Designing a nanobody against an archaeal ribosomal RNA methyltransferase

The starting design was a nanobody seated on a largely helical face of its target, a probable ribosomal RNA small subunit methyltransferase A from Archaea. All structures and binding effects here were computed, not measured, and may be mistaken.

Target sequence: MLRDELLAIFERYDIHPRKRMSQSFLVDERVIEKEVDYAEVDGKEVLEIGPGVGFLTRALAERAGKVVAVEKDGRLARLLQDSMPESVEVIEADFLKYNVKKAEVIVSNVPYSISSPLLFKIAEMDFERAVLCFQEEFARRMVAKSGSSEYSRLSVMSQLSFEPRILQKVSRGCFFPVPRVDSALVLLKPKGKKVDELSGRLINFIFQHRNRTVRSALVSSSRNLGIEKRELMQLAEQLPFRERRVISLTLEEIMELVGKKELRGKL

Starting nanobody: QVQLVESGGGLVRTGGSLRLSCAASGSILSRNFVKWYRQAPGLQREWIATISSRGLVIYASSVEGRFTGSRENEETVYLYLNNLEPEDTAVYYCEVRDRRTKQDYWGQGTQVTVSS

Predicted structure:
Amino acid sequence: MLRDELLAIFERYDIHPRKRMSQSFLVDERVIEKEVDYAEVDGKEVLEIGPGVGFLTRALAERAGKVVAVEKDGRLARLLQDSMPESVEVIEADFLKYNVKKAEVIVSNVPYSISSPLLFKIAEMDFERAVLCFQEEFARRMVAKSGSSEYSRLSVMSQLSFEPRILQKVSRGCFFPVPRVDSALVLLKPKGKKVDELSGRLINFIFQHRNRTVRSALVSSSRNLGIEKRELMQLAEQLPFRERRVISLTLEEIMELVGKKELRGKL
Amino acid sequence: QVQLVESGGGLVRTGGSLRLSCAASGSILSRNFVKWYRQAPGLQREWIATISSRGLVIYASSVEGRFTGSRENEETVYLYLNNLEPEDTAVYYCEVRDRRTKQDYWGQGTQVTVSS
Repeated sequence: MLRDELLAIFERYDIHPRKRMSQSFLVDERVIEKEVDYAEVDGKEVLEIGPGVGFLTRALAERAGKVVAVEKDGRLARLLQDSMPESVEVIEADFLKYNVKKAEVIVSNVPYSISSPLLFKIAEMDFERAVLCFQEEFARRMVAKSGSSEYSRLSVMSQLSFEPRILQKVSRGCFFPVPRVDSALVLLKPKGKKVDELSGRLINFIFQHRNRTVRSALVSSSRNLGIEKRELMQLAEQLPFRERRVISLTLEEIMELVGKKELRGKL
Repeated sequence: QVQLVESGGGLVRTGGSLRLSCAASGSILSRNFVKWYRQAPGLQREWIATISSRGLVIYASSVEGRFTGSRENEETVYLYLNNLEPEDTAVYYCEVRDRRTKQDYWGQGTQVTVSS
């Protein structure tokens, strides 16, 4: 019955979700309860990103010690302020620009358009545990292993920063309006390591050519690197894995590759 | 053990008014969102209002403008039923979900009968 309540809120606050905007709200009580259970929030301070109308927020507030809810939409922020208990601090802000360094637990039903920047922002934070709802394809790329067709820059970067784990699938029918794709709940725990800026750039460039050999991907990155193709051809002869396809490299092999002085010294 | 008790139902003529109460000892009502439902014979239970922890009320379209929810104190909430119609005849329930124990607490219900 959360759908009926959601519709009443939309009418009261003059909110008109449109299919083109792809704004969907989780309206399934069982999924909300599972998300709260997975997040292990009892007595904790919880950062909730994008609470929407607050169905997850109210569930968090009943078990958490405190909830800090960051909501960009002013109408939704006002709804939350007027309806949530005092243990919920509502902050009207764009999370991507909100200055926060740490949290105990992070929970979010992530808007599709900000999945990557949100993920990379929380990688810079200190936290114990995060449970996030992503589009299923995005979640599968986060956990993908080397060699699979879904293995990508997102796979490498997320697994260098965290131990991502898909907890469960969330059917598109659990949302209103019904989105075009299913979602998944993903657990993140930080590894304590940060990927340095140069390594991150190198990974980004070579994964644009992930079906090519390391040699070919490096040469194809000439414009991005600002190095002539001939020089990159010569450099590639000094690098490990030069005949391996980028998509076949494990995290350890990628870090060995991008850590080579011969490569880093040219940049 | 938490018990929710509804009261205030009765027989009333079309156009009449009633005040329903939902009571529980302790802080279960004040800490939680309180929902009102109704169920006419042979029909599914219908959500009609949610009273937030801070007292904001969201109403179903079928009752908006005629029904008013409010909090009296930590142990009591009200639902004022105005301009009642025969279609409002139902058993009215209050509900609280305790998410720590995943327990739904329902009252026994209070009968509202609206005569022509």

Residues are numbered sequentially along each chain, not by an antibody scheme. The binder's CDR3 met a charged patch, where R97, R99 and K102 formed salt bridges among target E29, E33 and D37. Binder W47, T50 and I58 lay along the target helix bearing E5, A8 and I9, while F33, S52, R54 and L56 gathered around target D82 to M84. Each step made one or two swaps in the template, meaning the best design so far, and was compared with it.

The first step, I58Q in CDR2, was predicted to destabilize the complex greatly. Isoleucine had rested against target A8 and I9, and with glutamine no reliable pose emerged. A polar amide was probably a poor match for those nonpolar side chains.

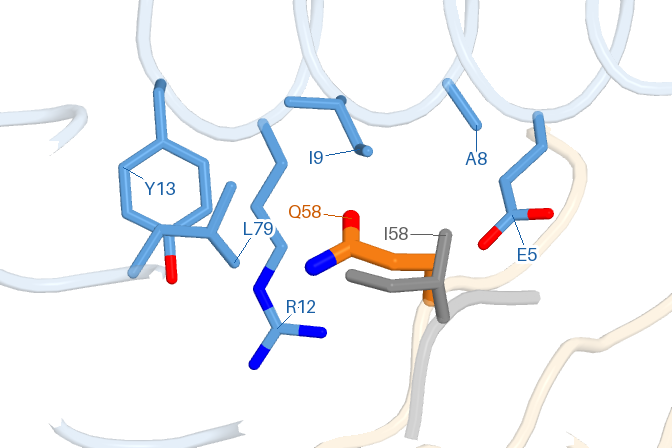
I58Q near target A8, I9 and R12, with the old side chain gray, the new one orange and target residues blue. Throughout, dashed lines are the polar contacts of just the one model drawn; the text follows the consensus of the predictions, so the two can differ.

L56M, also in CDR2, brought a large predicted destabilization. Leucine had lain against target D82, whereas the methionine variant could not be placed with confidence. Both side chains are hydrophobic, and the contacts did not explain so large an effect.

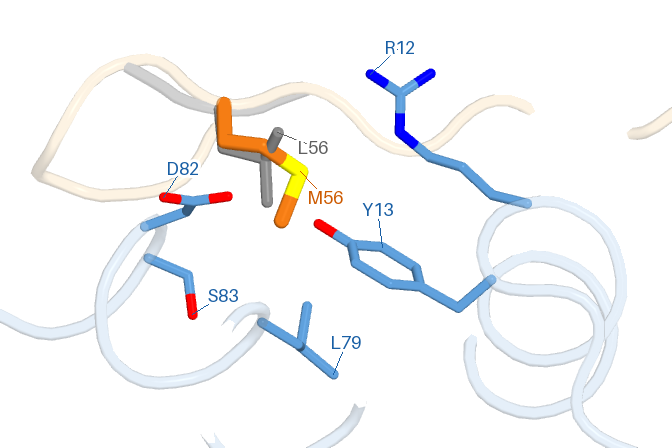
L56M beside target R12, L79, D82 and S83.

N32F+L56F was predicted to stabilize the complex greatly and became the template. In CDR1, N32 had only grazed target E62, and F32 now leaned on it. F56 kept the contact with target D82 and extended to R12, L79 and S83. Elsewhere, binder R99 gained a salt bridge to target E62, while binder K35 lost one to target E5. A broad, flat ring plausibly covered the site around position 56 better than leucine, although the gain belonged to the pair.

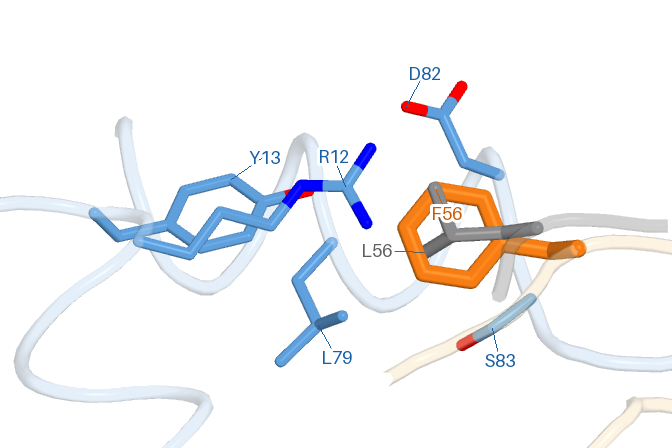
L56F among target R12, Y13, L79, D82 and S83.

With F33Y+T50R, the complex was predicted to be much less stable. In CDR1, Y33 stayed against target R58 and hydrogen-bonded to the backbone of S83, but gave up the contact F33 had made with M84. In CDR2, R50 replaced threonine's hydrogen bond to target E5 with a salt bridge, which also brought its positive charge close to target R58. Repulsion or crowding may have outweighed the new bonds, though neither swap could be blamed alone.

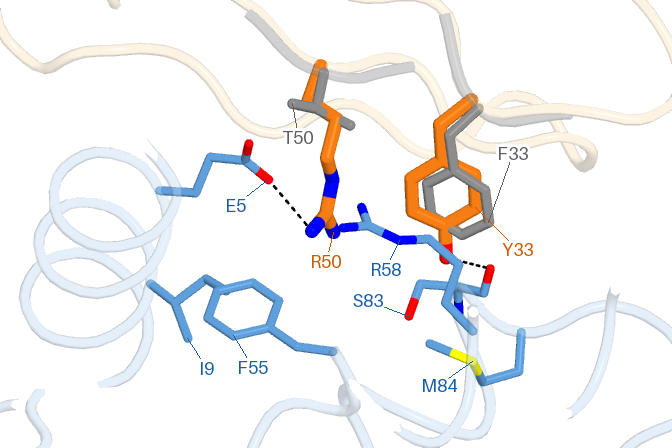
F33Y+T50R near target E5, R58, S83 and M84.

F56S+R100N was also predicted to destabilize the complex. Serine hydrogen-bonded to the backbone of target D82 but could not reach R12, L79 or S83 as the ring had. In CDR3, N100 kept arginine's contact with target R63 and added a hydrogen bond to the backbone of E62. The lost coverage at position 56 seemed the likelier cause.

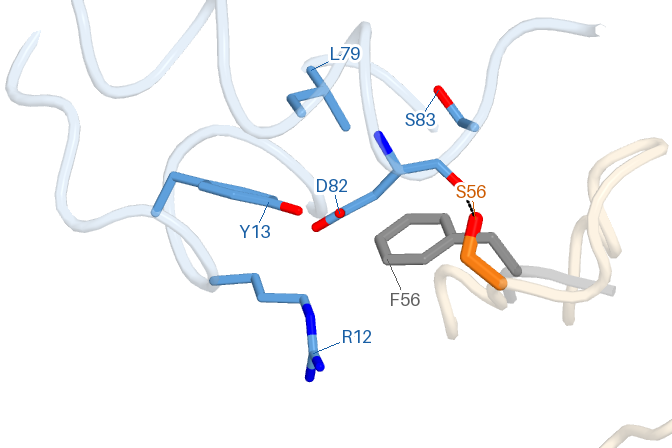
F56S with target R12, L79, D82 and S83.

For F56L+I58F, the prediction was a sharp drop in stability. L56 merely brushed target R12, Y13, D82 and S83, while F58 touched target I9 as isoleucine had. The binder shifted, and its S52 lost a hydrogen bond to the backbone of target S83. Moving the ring from position 56 to 58 may have both loosened one site and crowded the other.

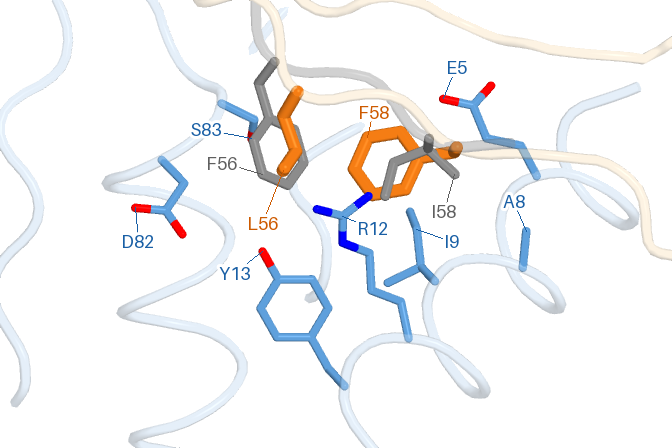
F56L+I58F near target I9, R12, Y13, D82 and S83.

F33L on its own was predicted to destabilize the complex severely. Phenylalanine had sat against target R58 and M84, and the leucine variant had no dependable pose. An aromatic face can lie along an arginine or a methionine in a way that a shorter, branched side chain cannot, which may be what was lost.

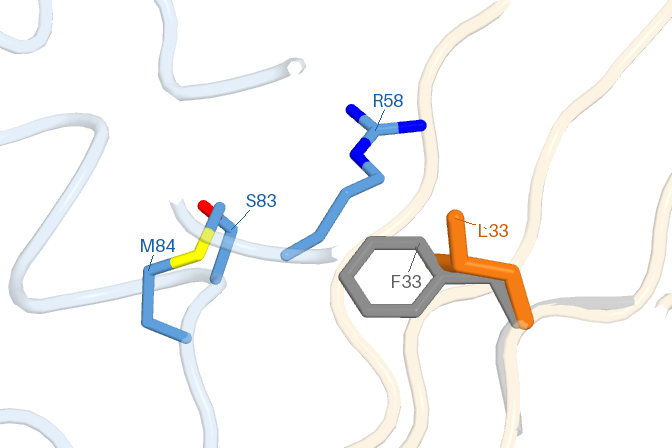
F33L near target R58, S83 and M84, with the variant laid onto the template's pose.

F33L+F56L likewise gave a much less stable predicted complex. The binder adopted a different pose, with L33 against target E89 and I91 instead of R58 and M84, and L56 against target L47 and V100 instead of the site around D82. These new contacts were best read as a sign that the original site no longer held the binder.

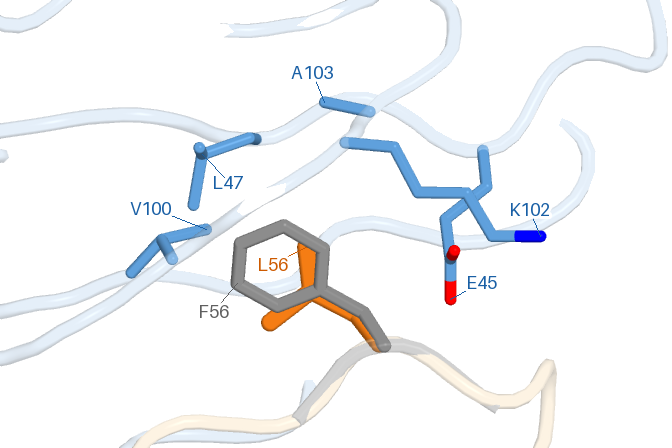
F56L near target L47 and V100, with the old binder laid onto the variant's pose.

A large destabilization was predicted for S52D in CDR2. Serine had touched target S83 and hydrogen-bonded to its backbone, but aspartate left the binder's placement uncertain. A carboxylate normally cannot donate a hydrogen bond, and its charge may have been unwelcome near backbone carbonyls and target D82.

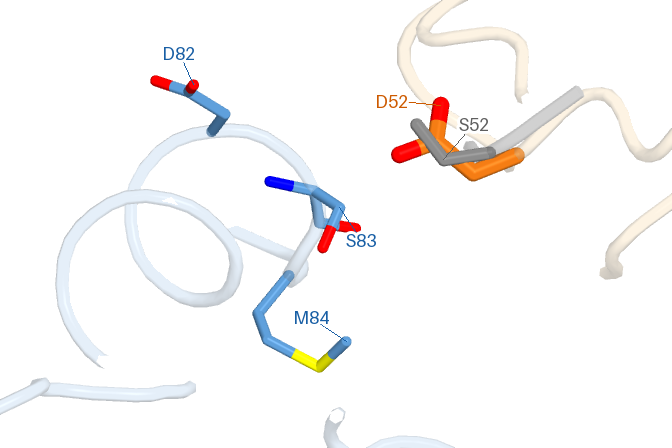
S52D beside target D82, S83 and M84.

F56W was predicted to stabilize the complex and was carried forward. Tryptophan kept phenylalanine's contacts with target L79, D82 and S83, traded R12 for I9, and hydrogen-bonded to Y13. Binder I58 now met target R12, and binder K35 regained its salt bridge to target E5. The indole seemed to suit this partly polar site by offering both a wide surface and an NH donor.

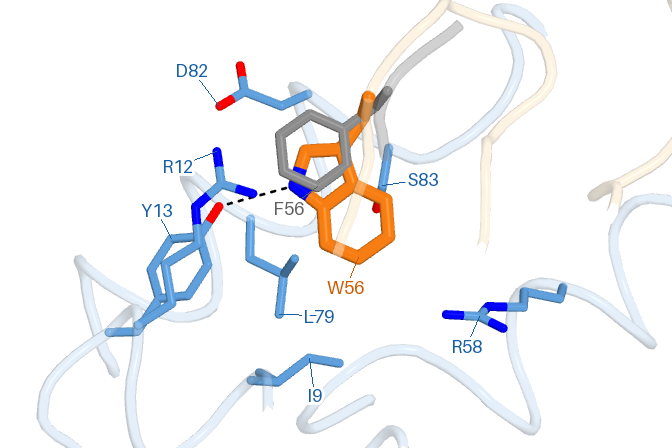
F56W among target I9, R12, Y13, L79, D82 and S83.

F32E+I58K lowered the predicted stability drastically. F32 had rested on target E62, and I58 on target E5, A8, I9 and R12, but no trustworthy pose was found for the variant. Each swap risked placing like charges together, glutamate near target E62 and lysine near target R12, so either or both could have been responsible.

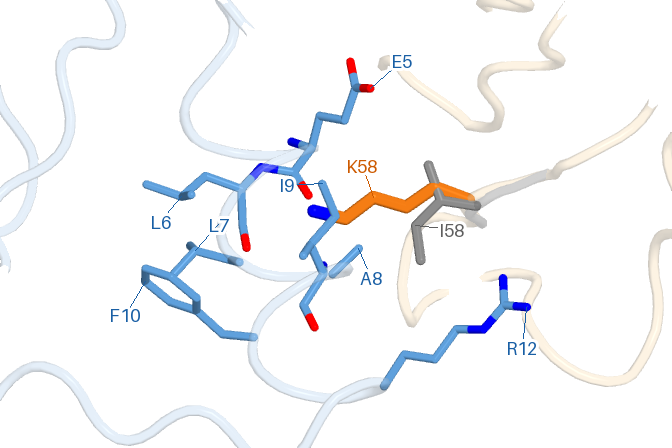
I58K near target E5, A8, I9 and R12, with the variant laid onto the template's pose.

The CDR2 pair S52Y+S53T was predicted to stabilize the complex and gave the new template. Y52 lost serine's hydrogen bond to the backbone of target S83, but lay against R58, S83 and M84 and hydrogen-bonded to E5 and R58. T53, like the serine before it, hardly reached target P85. Binder R54 gained hydrogen bonds to the backbone of target D82 and M84, while binder F32 and F33 lost touch with target E62 and M84, respectively. The contacts pointed to tyrosine as the main contributor, though a share for T53 could not be excluded.

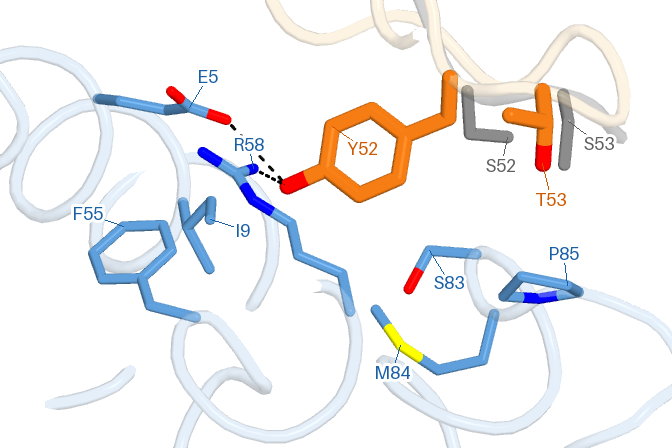
S52Y+S53T near target E5, R58, S83, M84 and P85.

W56F+I58L left the predicted stability about the same, and the template was kept. F56 held on to target R12, L79, D82 and S83 but lost Y13 and its hydrogen bond. L58 retained target E5, A8 and I9 but not R12. These conservative swaps were tolerated together, even though tryptophan had earlier outdone phenylalanine. The contacts did not show whether leucine compensated or tryptophan now mattered less.

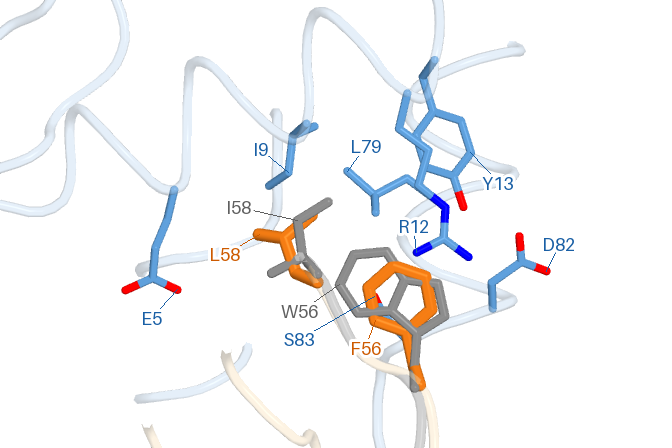
W56F+I58L with target E5, I9, R12, Y13, L79 and D82.

Y52F was predicted to destabilize the complex. The ring still lay against target R58, S83 and M84, but the hydrogen bonds to E5 and R58 were gone, as was the one from binder W56 to target Y13. Binder K35 recovered its salt bridge to target E5 without making up the difference. Since only a hydroxyl had been removed, its link between the target's acid and base probably contributed to tyrosine's value.

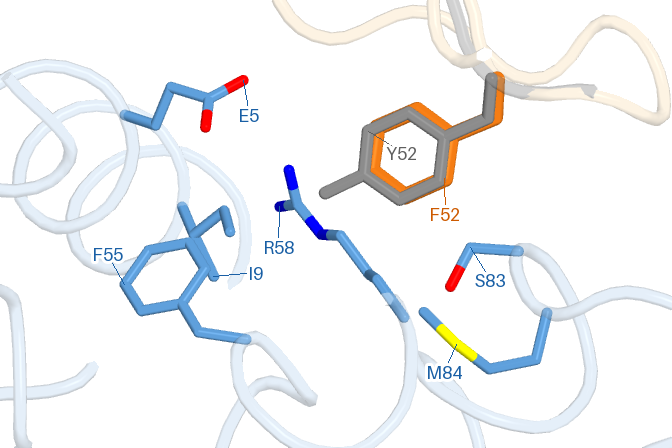
Y52F beside target E5, R58, S83 and M84.

R100K made no appreciable difference to the predicted stability and was not adopted. R100 had hydrogen-bonded to the backbone of target E62, whereas K100 rested against target R63. This CDR3 position appeared to accept either long, basic side chain.

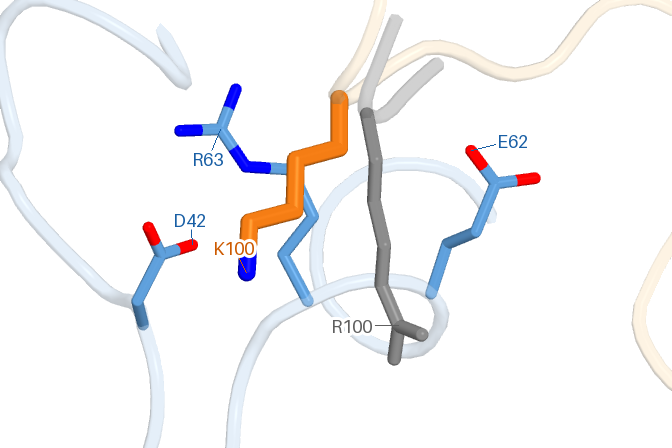
R100K near target E62 and R63.

The best design overall was therefore the template established by S52Y+S53T. It differed from the start by N32F+S52Y+S53T+L56W, had a confidently modelled interface, and was predicted to form a much more stable complex.

Final nanobody: QVQLVESGGGLVRTGGSLRLSCAASGSILSRFFVKWYRQAPGLQREWIATIYTRGWVIYASSVEGRFTGSRENEETVYLYLNNLEPEDTAVYYCEVRDRRTKQDYWGQGTQVTVSS

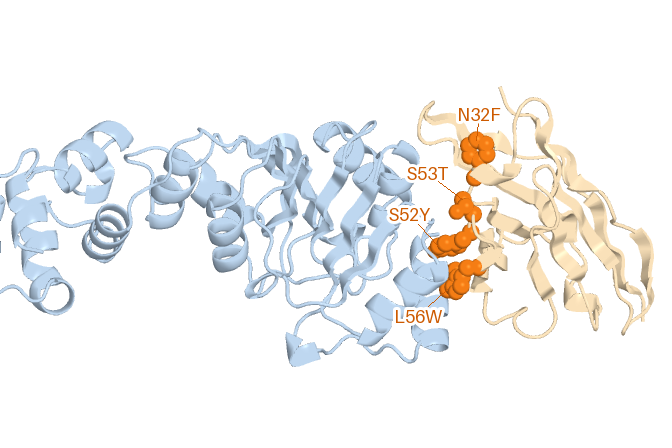
The whole final complex, with the target pale blue, the binder pale orange and side chains that differ from the start as orange spheres.

The predictions favored a group of aromatic binder side chains around target R58 and L79 to M84. Position 56 did best with tryptophan or phenylalanine, spread across target R12, L79, D82 and S83. Position 52 favored tyrosine, with its hydroxyl linking target E5 and R58, and position 33 favored phenylalanine against target R58. Position 58 suited an aliphatic side chain, isoleucine or perhaps leucine, over target A8 and I9. Position 100 was more permissive, and the separate worth of F32 and T53 remained unresolved. Binder K35, R97, R99 and K102 supplied positive charge to the target's acidic patch of E29, E33, D37 and E62, although they were never varied.

The single swaps that the predictions argued against were leucine at binder position 33, aspartate or phenylalanine at 52, methionine at 56 and glutamine at 58. Paired swaps added weaker warnings against other nonaromatic side chains at 56, a ring at 58, tyrosine at 33, and new charges beside like charges on the target. Overall, the modelled target preferred close aromatic and aliphatic packing, supported by well-placed hydrogen bonds.